# Minibinder mutations against dTDP-4-dehydrorhamnose 3,5-epimerase

The target is dTDP-4-dehydrorhamnose 3,5-epimerase from Pseudomonadota.

Target sequence: MKIVETKLKGVVVIEPRVFEDERGFFLETFREDRYADVLGPNLRFVQDNHSRSSRGVLRGLHTQTRKPQGKLVRCISGEVFDVAVDIDPMSETFGQWVGVYLSSEKKNQIYIPPGYAHGFQVISAIADIEYKCTDYYDPGGESGLKWDDPDVDIAWPLSDALLSDKDNALPALFAIGRT

Starting binder sequence: MLSEEEREVLAEYARMVRRAYKRFAEVLGTEPNEEQIEAHIERARAELRAGGSEEVLRKLRRAVRRGARLLR

Predicted complex (target, then binder):
Amino acid sequence: MKIVETKLKGVVVIEPRVFEDERGFFLETFREDRYADVLGPNLRFVQDNHSRSSRGVLRGLHTQTRKPQGKLVRCISGEVFDVAVDIDPMSETFGQWVGVYLSSEKKNQIYIPPGYAHGFQVISAIADIEYKCTDYYDPGGESGLKWDDPDVDIAWPLSDALLSDKDNALPALFAIGRT
Amino acid sequence: MLSEEEREVLAEYARMVRRAYKRFAEVLGTEPNEEQIEAHIERARAELRAGGSEEVLRKLRRAVRRGARLLR
Repeated sequence: MKIVETKLKGVVVIEPRVFEDERGFFLETFREDRYADVLGPNLRFVQDNHSRSSRGVLRGLHTQTRKPQGKLVRCISGEVFDVAVDIDPMSETFGQWVGVYLSSEKKNQIYIPPGYAHGFQVISAIADIEYKCTDYYDPGGESGLKWDDPDVDIAWPLSDALLSDKDNALPALFAIGRT
Repeated sequence: MLSEEEREVLAEYARMVRRAYKRFAEVLGTEPNEEQIEAHIERARAELRAGGSEEVLRKLRRAVRRGARLLR
């Protein structure tokens, strides 16, 4: 299992070991003891989610404030550009982002700790994303920021982003400083 | 035990953390995250108690100035 740290504290890329032969492949996509050694001793996933989306679909950027969620994300089929944004106003990396291509071919994962905003854009024809959450979904605590915030300036790979009305209406992170 | 200077800087830092979180909760349309606020304050207090306090004080003062610029 290979771990790649990013410039955002606690945001890491995980590359599981893959066992492969002429019949196919096998990998462990989560193992509590080994993952806790890397991600922290209190790591506990309580909810798993699965989505399927078509090319160009962009979901995000989402955060959950009352029950902050850490997320372990992988692409079961296809490929996405997966993004974490630092939205902690007291952080030295506030407003910075990292993006990672997640794919079924690479079998890689990204862990995004509680308190970041998360989103992704599908770049394959169809993509299936599965992610494990460290706290339950809480609709009363849902929040987020606009995908194309000009001060965050995420380098999304496809120009024709397709978003829900709800996601397209999310606020800009630095709007206070401009009003 | 924290010195008088350490207590003063920590208090100023705590006030800035609360201001920043309140302002950004308003932008995000949600409530300030009290757990994260307390985590920032407790981490700063623990760093001061662990020693190397001149470096920690400079770090906290920089954070306060950065927060002030952000909220202008």

All structures and outcomes here are computed predictions, untested by experiment.

## Helix 1 and the target loop around M90

The first step applies V17→I + R72→L to the starting binder. V17, in helix 1, rests against target M90, while the terminal R72 only grazes target G177. By the model's reckoning, the variant is a far weaker binder than the parent sequence, meaning the best design so far. It has no reliable bound pose. One possibility is that isoleucine's extra carbon crowds the fit around target M90.

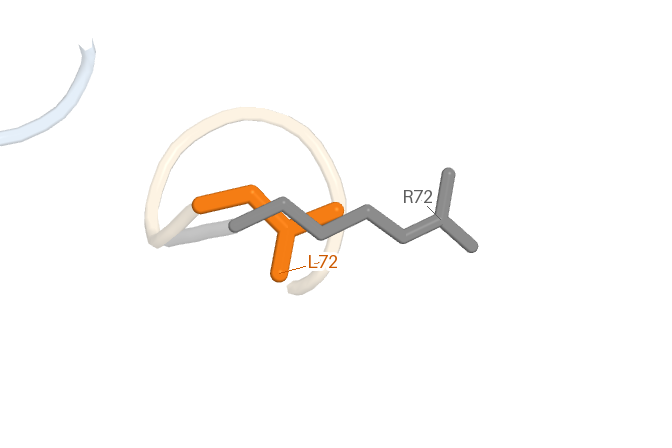
R72→L overlaid on the parent's pose, with the old side chain gray and the new one orange; target residues, blue in close-ups, are too distant to appear. In every panel, a dashed line is a polar contact in that particular model; some don't hold up in repeat predictions, and the text doesn't count them.

The next step is F24→M + L28→N. F24 lies against target P89, F94 and L173, and the backbone of L28 hydrogen-bonds to target S143. Next to the parent sequence, this variant is predicted to bind far worse. The model cannot place it with confidence. Trading a rigid ring for a flexible chain, and a leucine for a polar amide, may erode the helix's nonpolar face.

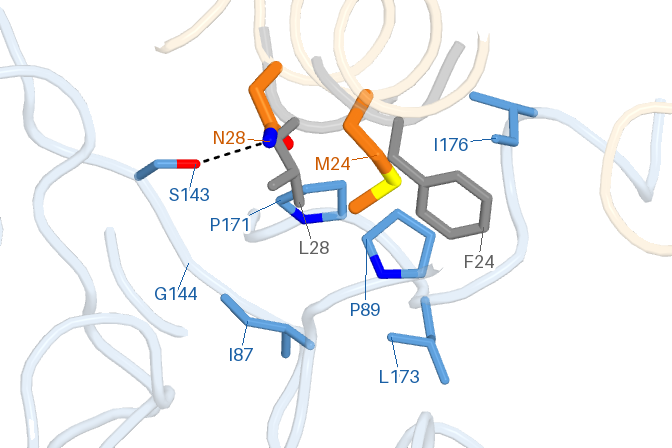
F24→M + L28→N with target P89, S143, P171 and L173.

In M16→F + L28→V, the residues replaced are a methionine touching target M90 and the leucine beside target S143. Assuming the binder acquires both mutations, the complex is expected to be much less stable. No dependable pose emerges. Phenylalanine is less adaptable than methionine, and β-branched valine suits a helix less well than leucine, so either could be responsible.

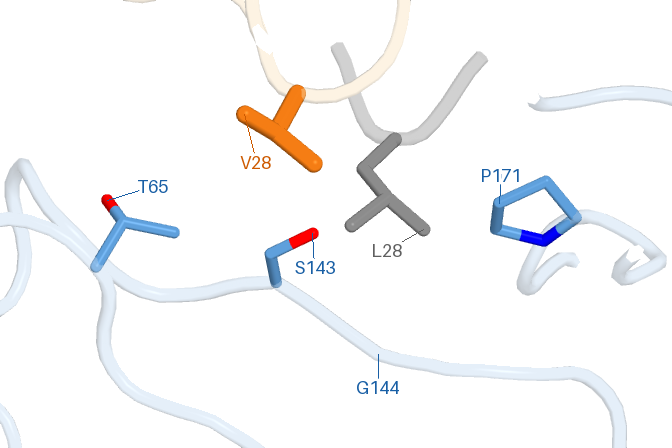
L28→V with target T65, S143, G144 and P171.

M16→E + Y21→W changes two neighbours of target M90. Y21 also touches target P89 and hydrogen-bonds to target D88. After these mutations, the predicted affinity is lower. E16 still reaches target M90, but W21 keeps only target P89. Binder L71 takes over from L70 against that proline, and F24 loses target F94. The missing tyrosine hydroxyl is a plausible cost, as is a charge beside a nonpolar residue.

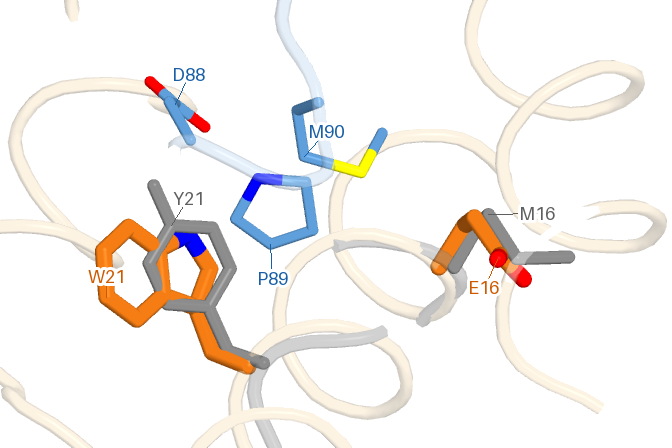
M16→E + Y21→W with target D88, P89 and M90.

Y13→R + R66→A involves helices 1 and 3. Y13 leans on target M90, while R66 hydrogen-bonds to that residue's backbone and lies along target E92. In this variant, the modelled association is far weaker than in the parent sequence. Its pose is uncertain, but alanine's side chain cannot supply the hydrogen bond, and arginine probably covers methionine less well than an aromatic ring does.

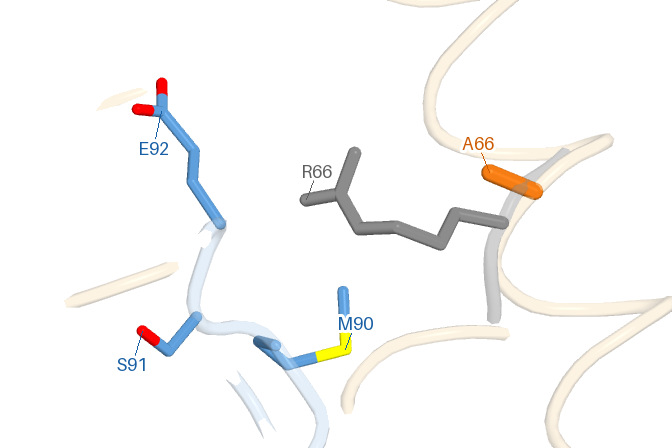
R66→A with target M90, S91 and E92.

## Helix 1 between target P89 and I176

F24→L + L28→T replaces the ring that meets target P89, F94 and L173, along with the leucine whose backbone bonds to target S143. The model rates the variant a weaker binder than the parent sequence. L24 touches target P89 and I176, while T28 merely skims target S143 and P171. Y21 also loses target M90, and L70 loses target F174. A short polar residue at position 28 may seat the helix end poorly, though the mutations are not separated.

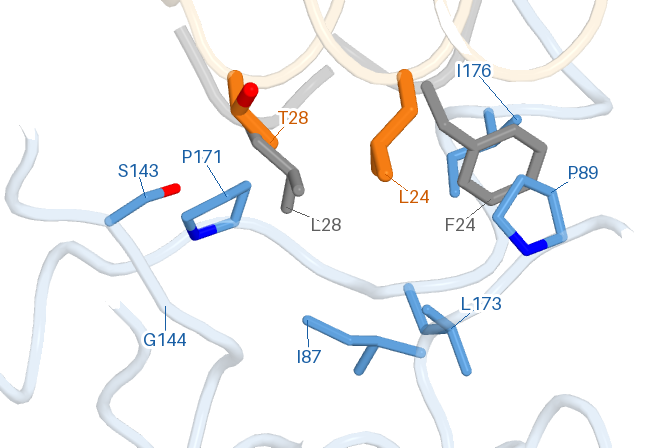
F24→L + L28→T with target P89, S143, P171 and I176.

Y21→R + L28→F exchanges the hydrogen-bond partners of target D88 and S143, respectively. Compared with the parent sequence, the variant binds far worse in the prediction. No convincing complex forms. Arginine could in principle pair with aspartate, but it may not reproduce the way tyrosine presents a hydroxyl to target D88 while laying a ring on target P89.

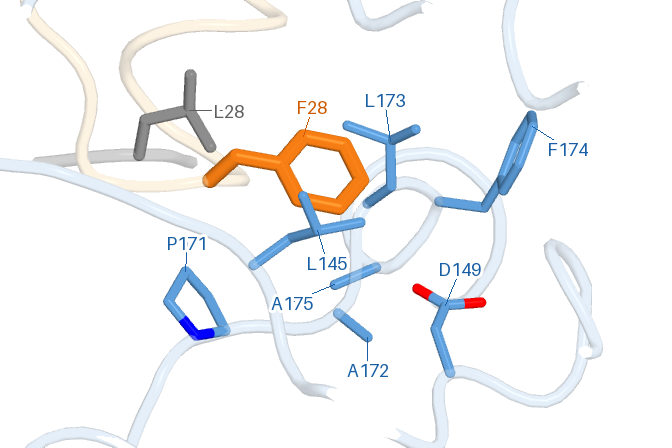
L28→F overlaid on the parent's pose, near target L145, D149 and P171 through A175.

In V17→D + R23→A, the outgoing valine contacts target M90 and the outgoing arginine contacts target I176. With both mutations, the complex is predicted to be far less stable. The model finds no settled pose. Burying aspartate against methionine is likely to be costly, since the charge gives up water without gaining a partner, and alanine offers little reach.

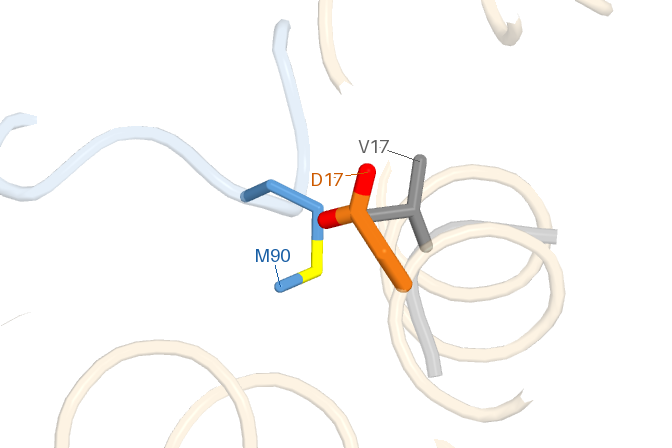
V17→D overlaid on the parent's pose, beside target M90.

V27→W + R72→S alters a valine sitting on target I176 and the terminal arginine near target G177. After this step, the computed affinity is lower. W27 spreads over target P171, A172, L173 and I176 and hydrogen-bonds to the backbone of target A172, while S72 makes no lasting contact. However, L28 loses its backbone bond to target S143. The bulky indole may gain its contacts by displacing the helix end.

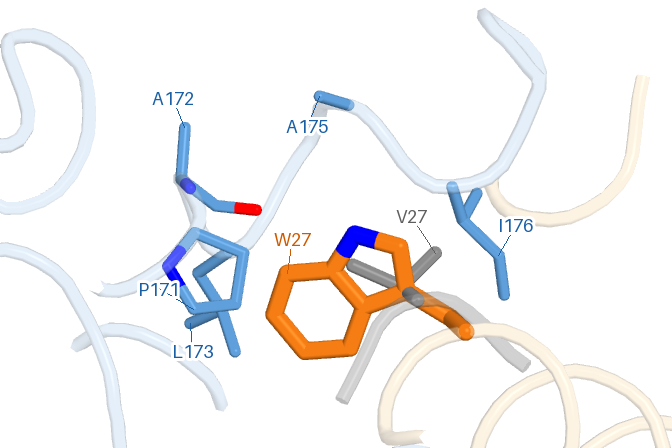
V27→W with target P171, A172, L173, A175 and I176.

R23→Q + R66→L replaces two arginines, the first against target I176 and the second against target E92 and the backbone of target M90. The variant's predicted hold on the target is much weaker than that of the parent sequence, still the starting binder. There is no trustworthy pose. Like alanine, leucine at position 66 lacks both charge and a side-chain hydrogen-bond donor, which suggests a shared cause.

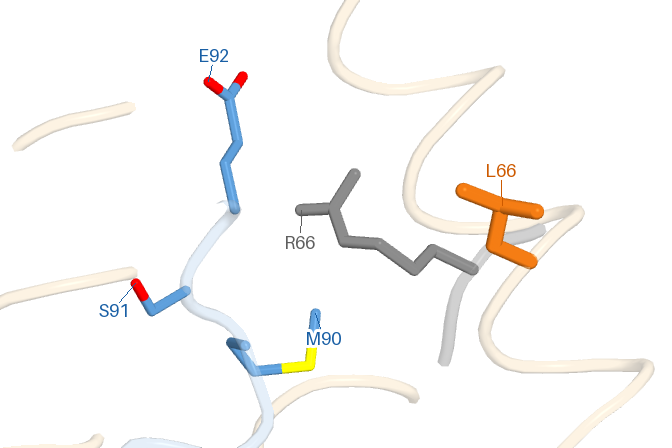
R66→L overlaid on the parent's pose, with target M90, S91 and E92.

## Helices 1 and 2, from target P68 to R178

R23→F + Q36→M changes the arginine on target I176 and a helix 2 glutamine that brushes target P114 and G115. By the model's estimate, this is a far stronger binder, and it becomes the parent sequence. F23 lies against target R178, and M36 settles on target G115.

Elsewhere, V27 gains target L173, L28 gains target P171 and T30 gains target S143. Y21 leaves target M90, and target T65 loses its packing with binder T30 and its backbone bond to binder N33. The two hydrophobic side chains probably reseat the binder more snugly, but neither can be credited alone.

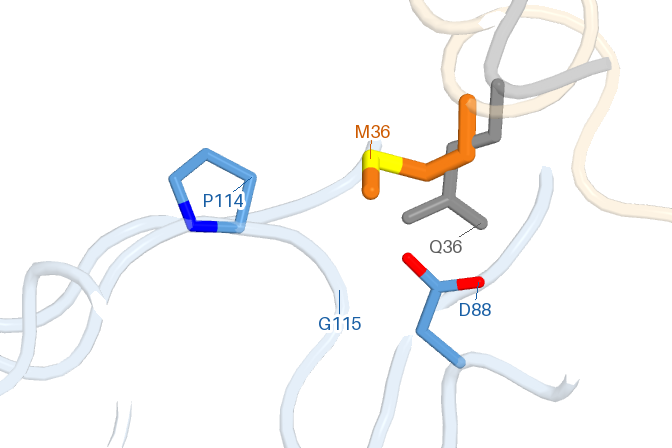
Q36→M with target D88, P114 and G115.

On this new parent, L28→A + E35→M replaces a leucine touching target P171 and L173 and a glutamate touching target P68. Relative to the parent sequence, predicted binding is far worse. A28 keeps only target P171, and M35 stays on target P68. V27 slips from target L173 to A175, and T30 loses a hydrogen bond to target T65. Leucine's shape may help position the residues on either side.

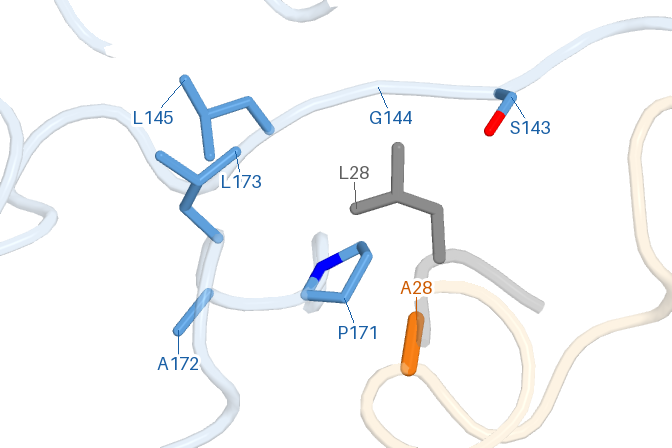
L28→A with target S143 through L145 and P171 through L173.

F24→L + E35→A trims the ring contacting target P89, F94, L173 and F174, together with the glutamate on target P68. Once the binder carries both, the complex is expected to be more stable, and the pair is carried forward. L24 retains only target P89, A35 still meets target P68, and L28 loosens from target P171.

These contacts do not explain the gain. Alanine may help by favoring the helix and removing a charge beside proline. F24→L earlier accompanied a predicted loss, so its partner mutation or the surrounding sequence appears to matter.

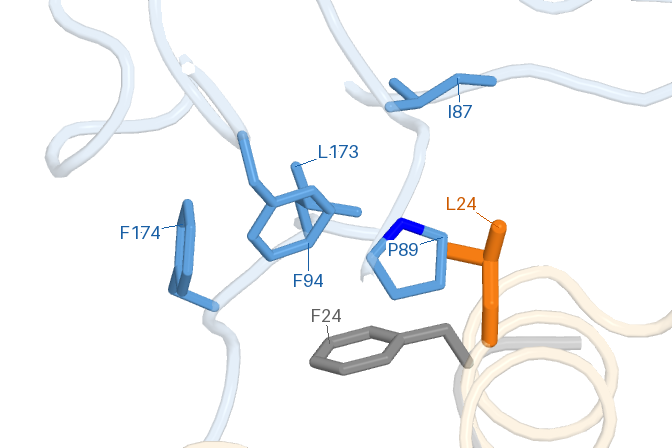
F24→L with target I87, P89, F94, L173 and F174.

## The connecting loop and the faces of helices 1 and 3

N33→S + G67→A changes a loop asparagine resting on target T65 and a helix 3 glycine with no persistent target contact. After these mutations, the modelled affinity is higher, and the variant becomes the parent sequence. S33 keeps touching target T65 and hydrogen-bonds to its backbone, while A67 reaches target M90. M36 adds target P68 and P114, although H40 no longer packs against target D88. Serine may fit the loop more closely, and alanine may fill a small gap while steadying its helix.

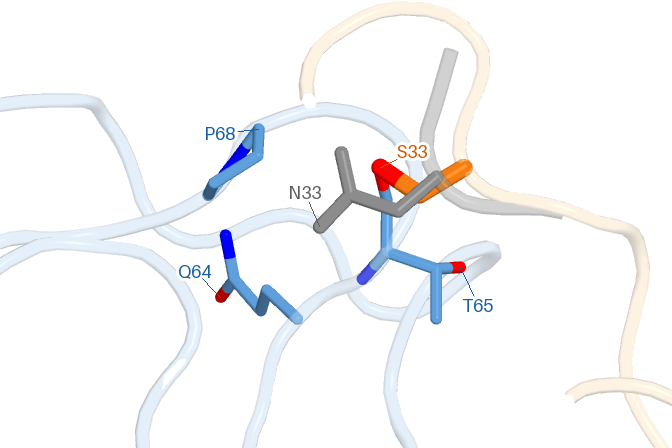
N33→S with target Q64, T65 and P68.

Next comes L28→Y + T30→Y. L28 now lightly touches target S143 through L145, P171 and L173, and T30 sits against target T65 and S143. In this variant, the computed interaction is far weaker than in the parent sequence. No pose is well supported. Two large rings may simply not fit where helix 1 turns into the loop.

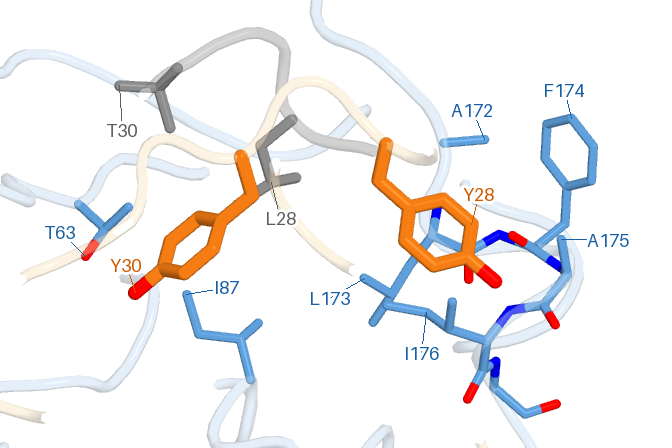
L28→Y + T30→Y overlaid on the parent's pose, near target T63, I87 and A172 through G177.

V17→Y + L28→A enlarges the valine on target M90 and shortens the leucine near target S143 and P171. The model judges the variant a much weaker binder than the parent sequence. Its placement is unresolved. Tyrosine could crowd target M90, but L28→A has already accompanied a large predicted loss and may contribute again.

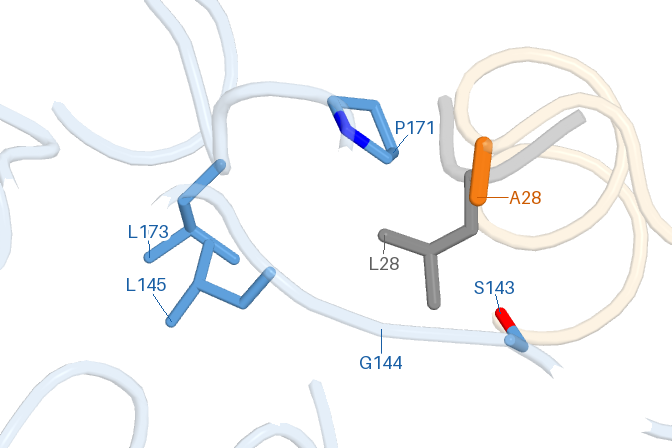
L28→A with target S143, G144, L145, P171 and L173.

In L24→G + V27→T, the leucine being replaced rests on target P89, and the valine on target L173 and I176. Set against the parent sequence, the variant is predicted to bind far worse. G24 has no stable contact and T27 keeps only target I176, although Y21 gains packing against target D88 and L28 against target P171. Lost nonpolar surface is a likely cause, and glycine may also loosen the helix.

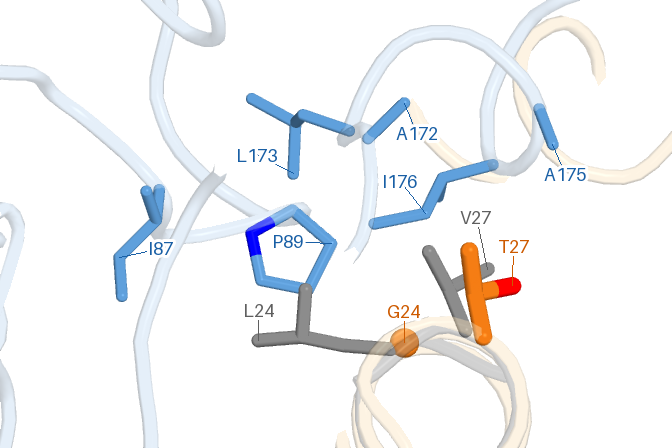
L24→G + V27→T with target I87, P89, L173 and I176.

E31→D + A67→L changes a loop glutamate that grazes target T65 and the alanine on target M90. With these mutations, the modelled complex is less stable, so the parent sequence stays. D31 has no steady contact. L67 still meets target M90, but the binder shifts: Y21 gains target M90 and F23 gains target F94 and F174, while M16 loses target M90, T30 loses target S143 and S33 loses its bond to target T65. Leucine may overfill a space that suits alanine.

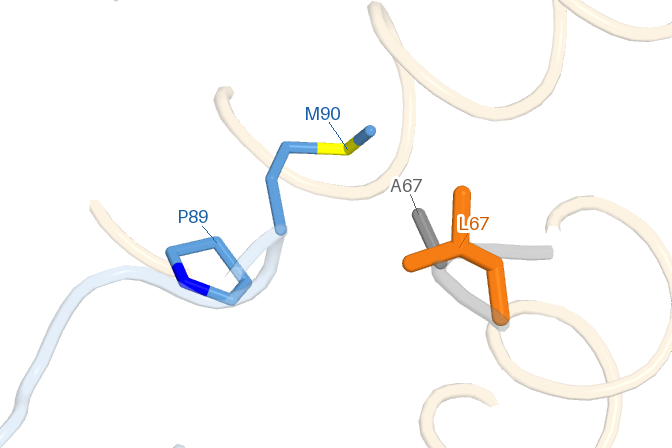
A67→L with target P89 and M90.

## The whole interface

The best design carries R23→F + F24→L + N33→S + E35→A + Q36→M + G67→A. It is predicted to bind far better than the starting binder, with a confidently modelled interface.

Final binder sequence: MLSEEEREVLAEYARMVRRAYKFLAEVLGTEPSEAMIEAHIERARAELRAGGSEEVLRKLRRAVRRAARLLR

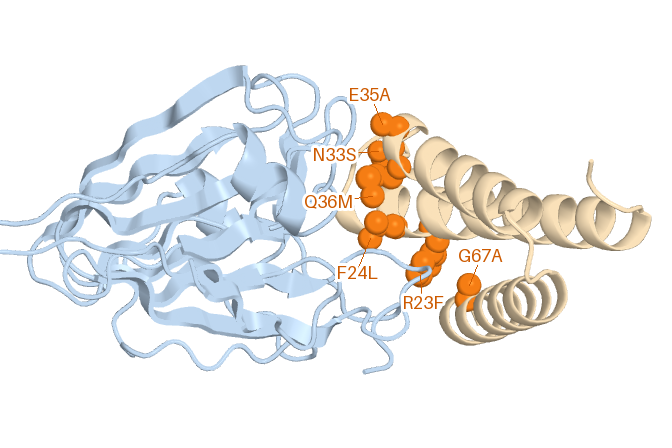
The final complex, with the target pale blue, the binder pale orange and side chains that differ from the start as orange spheres.

The predictions favor a close, largely nonpolar fit around target P89 and M90. Binder Y13, M16, V17, H40 and a small A67 surround the methionine, while binder A20, Y21, L24 and L70 cover the proline. Hydrogen-bonding side chains complete this core, with Y21 and H40 reaching target D88 and R66 reaching the backbone of target M90.

On one flank, the model prefers hydrophobic F23 and V27 against target I176, with V27 also on target L173. On the other, it favors small hydroxyl-bearing T30 and S33 at target T65, and nonpolar A35 and M36 at target P68, with M36 extending to target P114 and G115.

Because mutations come in pairs, single-position preferences remain inferences. Still, every variant that replaces binder V17, Y21, L28 or R66 is predicted to bind worse, even though L28 ends up only lightly in contact. The predictions argue against new charges facing target M90, glycine at binder position 24, and bulky replacements at positions 27, 30 and 67, even when these add contacts.